# Shaping a minibinder for a histidine phosphatase family protein

A histidine sits on one helix of the target, a histidine phosphatase family protein from Gammaproteobacteria. Its ring can donate a hydrogen bond, accept one, or lie flat against a greasy side chain. What should a small binder offer such a residue and its neighbours?

The target's sequence is: MPHMLTGLLLLIALAQGGIAQAAEHAATPDAALTVFLVRHGEKTDDSDNPPLSAAGQGRARLLAQMLRSAGIQQVHSSDFLRTHNTAAPTAIMLGQTIETYDVDDLPALARQLQQSGGRHLVVGHSDTTPELVDLLGGTAGQPIDEAGEYDRLYIVTVNHEGAAVTTLLRYGEPFLP

The starting binder, 63 residues with two helices, is: MRSKERAERAYEVLLEQRLYFLKKNKEKYEEDEGDMEKFEKLEKYELKLLKEIYEEFIYEDDE

Backbone model:
Amino acid sequence: MPHMLTGLLLLIALAQGGIAQAAEHAATPDAALTVFLVRHGEKTDDSDNPPLSAAGQGRARLLAQMLRSAGIQQVHSSDFLRTHNTAAPTAIMLGQTIETYDVDDLPALARQLQQSGGRHLVVGHSDTTPELVDLLGGTAGQPIDEAGEYDRLYIVTVNHEGAAVTTLLRYGEPFLP
Amino acid sequence: MRSKERAERAYEVLLEQRLYFLKKNKEKYEEDEGDMEKFEKLEKYELKLLKEIYEEFIYEDDE
Repeated sequence: MPHMLTGLLLLIALAQGGIAQAAEHAATPDAALTVFLVRHGEKTDDSDNPPLSAAGQGRARLLAQMLRSAGIQQVHSSDFLRTHNTAAPTAIMLGQTIETYDVDDLPALARQLQQSGGRHLVVGHSDTTPELVDLLGGTAGQPIDEAGEYDRLYIVTVNHEGAAVTTLLRYGEPFLP
Repeated sequence: MRSKERAERAYEVLLEQRLYFLKKNKEKYEEDEGDMEKFEKLEKYELKLLKEIYEEFIYEDDE
């Protein structure tokens, strides 16, 4: 490195302009974390481990089409038929396996995602999905309506400093309160 | 070419996971006094559906 880089680095640190930001990002191979979070699709009934209904299966396929170019590197599901079925079209389309996570230890999943970095899909439930958004430093907003709300797609982007931005999209058949 | 191979591997792993879920779910469904004949028909339908998702992907000319 030439001697002029020492002086330039000092100037960059003081200015904190575009040059300092560019040099810092180039010198630190930090993978921003992006997590796509959804509740499982529509289910057939309110039993303990119901499968997806036909509507839920259609929602899962639509989700895969929406996410096909999102650069997802790992797909996660809780240990239930409905969440696994919601994740499966995306996992198959992307050639990925599904990692199972423990709904009773969401802080462990949040730590795993933060340590891994990169781009992830997480399929959860009406209670766990907003909780994980909050654990990642995002803003989940209002509770998910357990009875009928299946259309939220959260996108949480976390920078290398841990600051998070939450985007909430709606997809497929809309929830009409 | 490589997409097809990865999708096939993903399908095989997902099928294995689904069979594990179905085994666990059968025990819980019996505990909940569910109709086992109805459950078994739904099980077979879901396994077929997983295969159909895979087959739709391998026949897509997606680049």

Nothing here has been tested at the bench: the structures and all effects on binding come from a model. Each trial alters the baseline, the best design so far, and is compared with it. At the outset, the model cannot settle where the binder sits on the target.

## The middle of the first helix

What happens when the binder trades a polar amide for a greasy side chain, in Q17L? The change is predicted to diminish binding. Leucine gives up glutamine's ability to form hydrogen bonds, but neither version docks reliably, so no particular contact can be blamed.

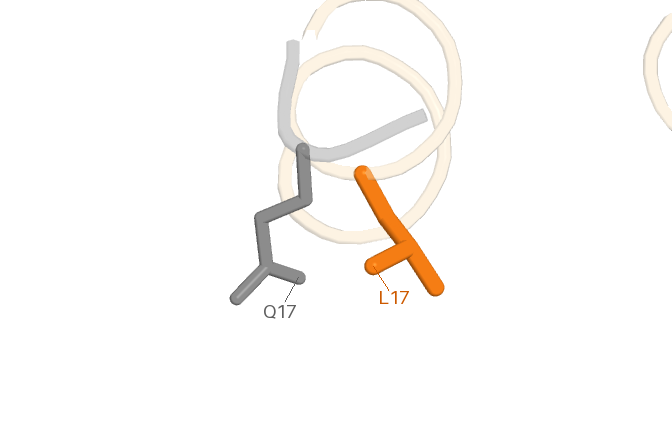
Q17L, with the old binder laid onto the new pose and no target residue near enough to draw; close-ups show the old side chain in gray, the new in orange and target residues in blue. Dashes in these pictures mark polar contacts in a single prediction; the description keeps to bonds found in a majority of the models.

And what about making a small residue on the same helix larger, with A10Q? Computed binding goes down. Glutamine needs more room than alanine and prefers polar partners, though with the placement uncertain before and after, the cause remains open.

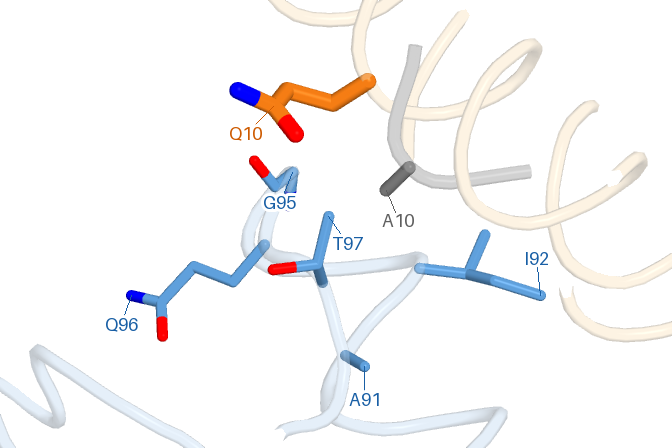
A10Q beside target residues A91, I92, G95, Q96 and T97.

One turn along, what does L14Q do? The prediction stays about level. Replacing a hydrophobic side chain with a polar one could matter at a packed interface, but neither design has a settled interface on which to judge it. The starting design remains the baseline.

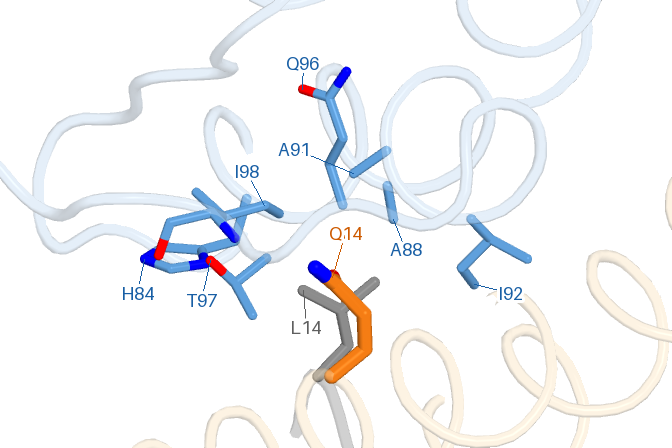
L14Q with target residues H84, A88, I92, T97 and I98.

## The end of the second helix and the tail

How does the binder fare when E56Y exchanges a negative charge for an aromatic ring? Computed binding is essentially unchanged. With no dependable placement for either version, there is little to learn about this position, and E56 stays.

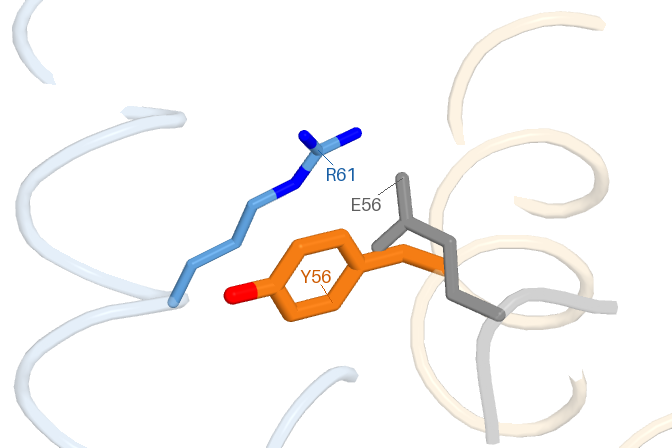
E56Y near the target's R61.

What if a charge is removed from the loop after the second helix instead, by E60I? This is predicted to boost binding. The binder now takes up a defined position, yet I60 itself makes no lasting contact with the target. The effect may be indirect, perhaps through a less acidic tail, but the contacts do not explain it. E60I enters the baseline.

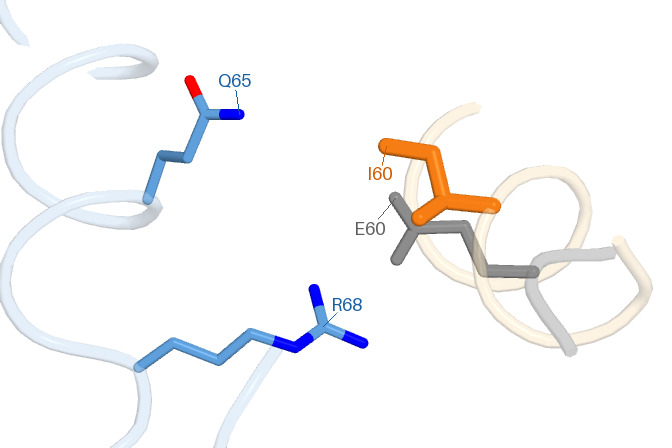
E60I with the target's Q65 and R68.

## Two arginines on the first helix

What follows from R18Y+D61N, which alters both the first helix and the tail? The pair comes out far behind in the prediction. In the baseline, the binder's R18 donates a hydrogen bond to the target's N85, while D61 has no steady partner. Afterwards the model can no longer place the binder reliably. Losing the arginine's bond is a plausible cause, although this trial cannot separate the two changes.

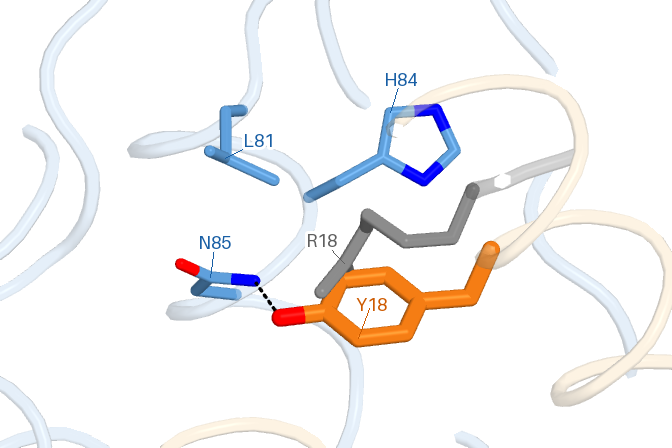
R18Y with target residues L81, H84 and N85.

Near the start of the helix, how does methionine compare with arginine in R6M? The variant is a poorer predicted binder. R6 lies against the target's G95, where the absence of a side chain leaves the backbone accessible; with M6 the docking becomes uncertain. Methionine is also long and flexible, so the difference may lie in arginine's charged, water-friendly tip.

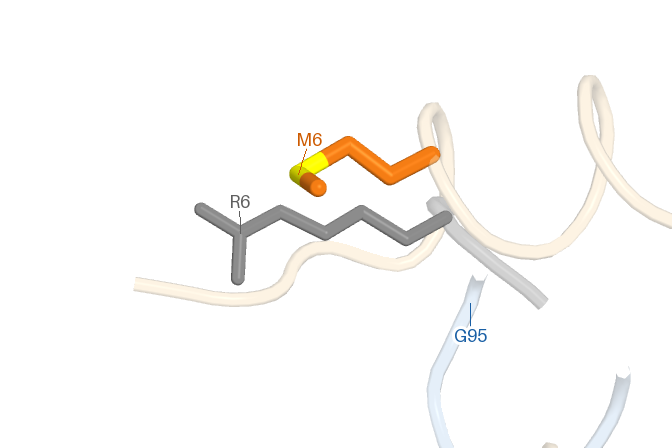
R6M next to the target's G95.

## The middle of the second helix

What does a negative charge do in place of a leucine, in L49E? Computed binding goes up. Both side chains rest against the target's Q57, and a glutamate may suit that polar neighbourhood, with the target's positive R61 nearby, though no salt bridge appears. Elsewhere, the binder's Y45 loses its hydrogen bond to the backbone of target L52, and the binder's I53 comes away from target A88. The contacts alone therefore do not account for the gain. L49E is carried forward.

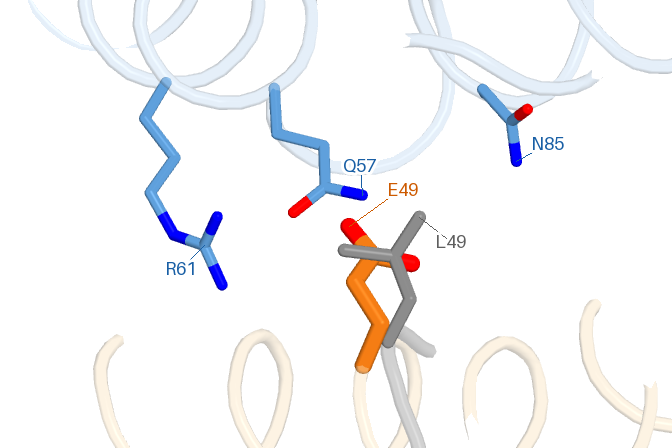
L49E among the target's Q57, R61 and N85.

Suppose two glutamates on this helix are replaced together, in E46Q+E49I? Predicted binding drops sharply. The baseline has E46 hydrogen-bonded to the target's N85 and E49 against its Q57, whereas the variant has no reliable placement. Glutamine can still form hydrogen bonds but lacks the charge, and isoleucine makes position 49 greasy again. Either change could be responsible, or both.

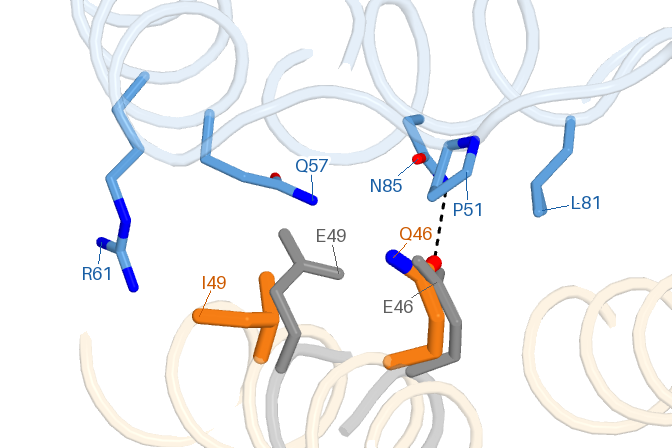
E46Q+E49I with target residues P51, Q57, R61, L81 and N85.

## The surface around the target's G95

Back on the first helix, what comes of enlarging an alanine with A7I? The result is a better predicted binder. A7 has no steady contact, while I7 just grazes the target's I92, M93 and G95. A branched hydrocarbon plausibly suits the rim of this greasy patch. The touch is light, however, and the binder's Y54 stops packing against target I92, so that explanation is tentative. A7I joins the baseline.

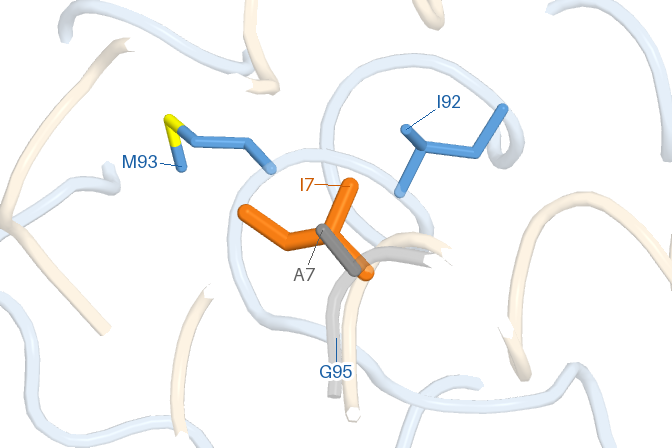
A7I facing the target's I92, M93 and G95.

Now that the baseline has a defined position, what does A10Q do? It is predicted to diminish binding greatly. The binder's A10 fits against the target's G95 and Q96, and with glutamine the model loses its hold on the arrangement. An alanine in contact implies a close approach between the chains, probably too close for a longer side chain. This agrees in direction with the earlier A10Q trial.

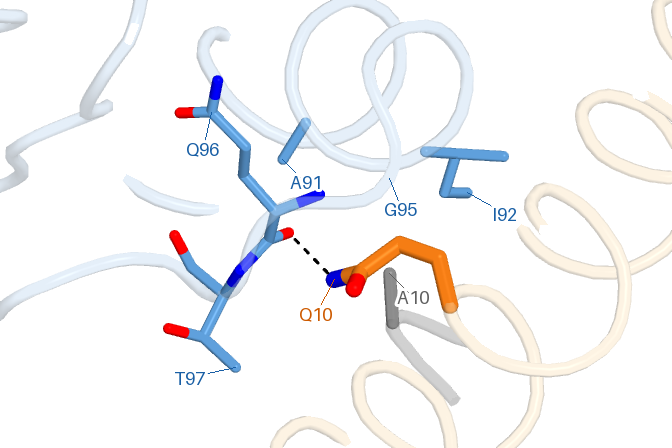
A10Q alongside the target's A91, I92, G95, Q96 and T97.

## The surface around the target's H84

In this baseline, how does leucine serve at position 18, in R18L? It comes out well behind in the prediction. The binder's R18 only brushes the target's H84, N85 and A88, yet replacing it leaves the docking unresolved. Leucine is shorter, uncharged and unable to form hydrogen bonds. Arginine's reach or polarity seems to count for more than its light contacts suggest.

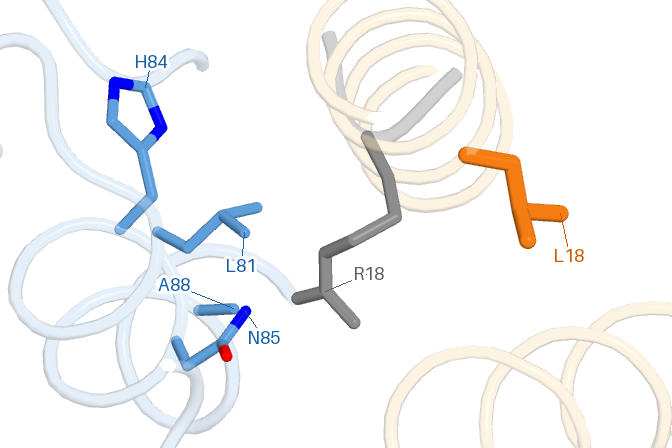
R18L with target residues L81, H84, N85 and A88.

What about an aromatic ring there, with R18F? Computed binding falls, though less steeply. F18 packs against the target's H84, a firmer touch than the arginine makes, and the binder keeps a defined position. Packing evidently is not the whole story: the ring may be a poor trade for a charged group beside the polar H84 and N85. R18 stays.

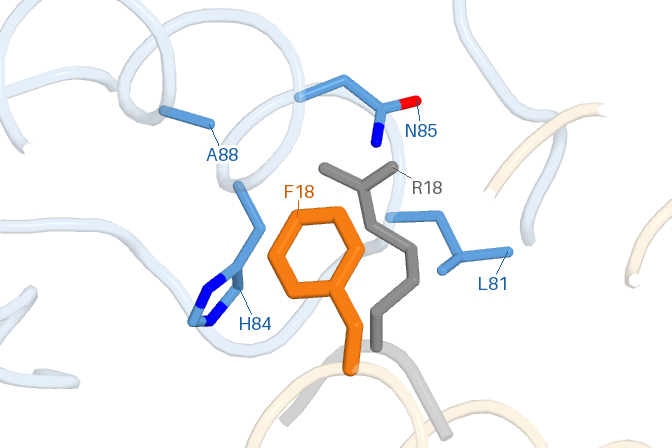
R18F with the target's L81, H84, N85 and A88.

What happens when R9K+F21I exchanges one positive residue for another and a ring for a branched chain? The pair is predicted to boost binding greatly. Position 9 has no steady target contact either way, and I21 touches the same target residues as F21: D79, F80, L81 and H84. The differences appear nearby. The binder's L14 now packs against H84, and its Q17 both packs against that histidine and hydrogen-bonds to it.

The smaller isoleucine may let the helix settle more snugly, but neither change is tested alone, so the credit stays with the pair. Both pass into the baseline.

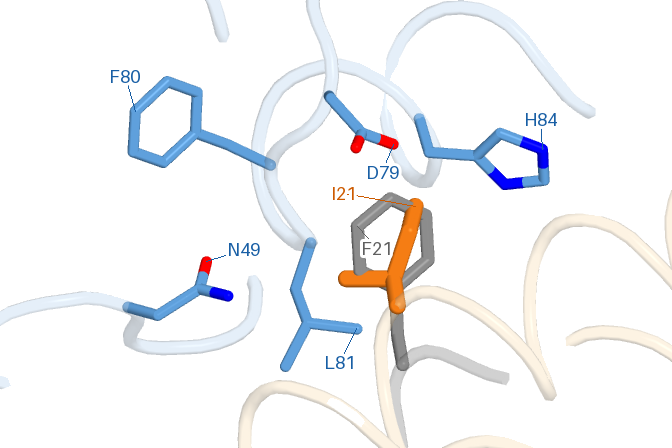
F21I with target residues N49, D79, F80, L81 and H84.

How does a polar but neutral residue do at position 18, in R18Q? This makes a poorer predicted binder. In the current baseline, R18 lies against the target's H84 and hydrogen-bonds to it, while the shorter Q18 makes only glancing contact with H84 and N85. On the second helix, E56 gains contact with target R61, but Y45 loses a hydrogen bond to target Q57. Polarity without arginine's length and charge appears insufficient.

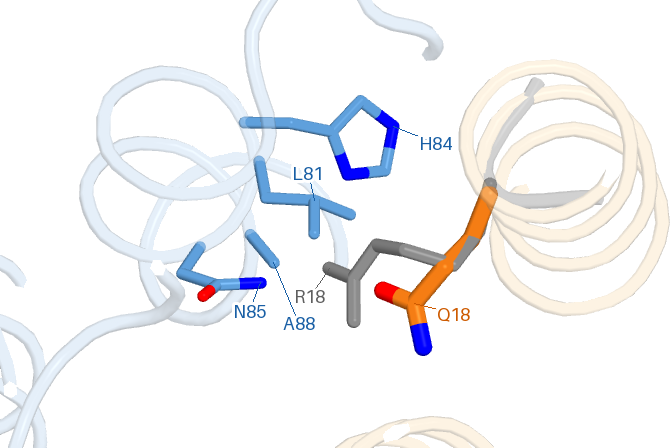
R18Q near the target's L81, H84, N85 and A88.

And how does R18F fare alongside K9 and I21? Computed binding goes down a long way. F18 packs against the target's H84 and N85 but cannot supply the arginine's hydrogen bond. The binder's L14 and Q17 also lose their contacts with H84, and a new salt bridge from its E49 to target R61 does not compensate. The larger penalty this time may reflect how much more is organised around the histidine.

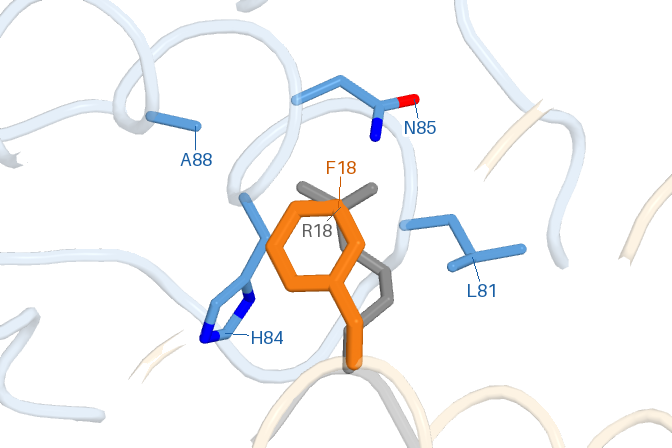
R18F in the K9 and I21 background, with target residues L81, H84, N85 and A88.

## The whole interface

The best design overall carries A7I+R9K+F21I+L49E+E60I. It is a far better predicted binder than the start, and the model places it with confidence.

Its sequence is: MRSKERIEKAYEVLLEQRLYILKKNKEKYEEDEGDMEKFEKLEKYELKELKEIYEEFIYIDDE

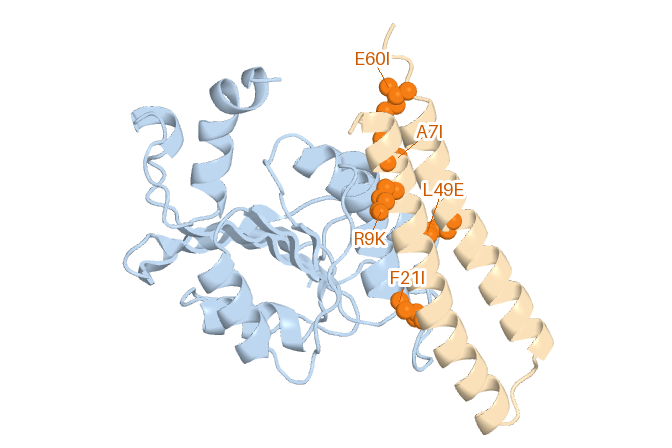
The final complex, with the target in pale blue, the binder in pale orange and side chains that differ from the start as orange spheres.

So what does this target want? The predictions favor a first helix that surrounds the target's H84 with both packing and hydrogen bonds. Binder L14 and I21 supply the hydrophobic side chains, L14 also reaching target A88, I92, T97 and I98, and I21 covering D79, F80 and L81. Binder Q17 and R18 supply the hydrogen bonds, with Q17 also bonding to the backbone of target I98. Near the target's G95, the preference is for a small A10, an arginine at 6 and an isoleucine at 7.

On the second helix, the modelled interface pairs greasy with greasy and polar with polar. Binder L50, I53 and F57 gather on the target's I92, and L42 meets its P51 and L81. Binder Y45 hydrogen-bonds to target Q57 and the L52 backbone, E46 bonds to target N85, and E49 does better than leucine beside Q57. Salt bridges join binder K24, K28 and E56 to target D79, D48 and R61 respectively, while binder D32 remains close to the like-charged D48. Most of these contacts are not tested individually. Away from steady contact, isoleucine is favored over glutamate at binder position 60.

The predictions argue against glutamine at binder position 10, methionine at 6, and removing the charges at 46 and 49 together. Most consistently, they argue against giving up R18: greasy, aromatic and neutral polar replacements all come out behind.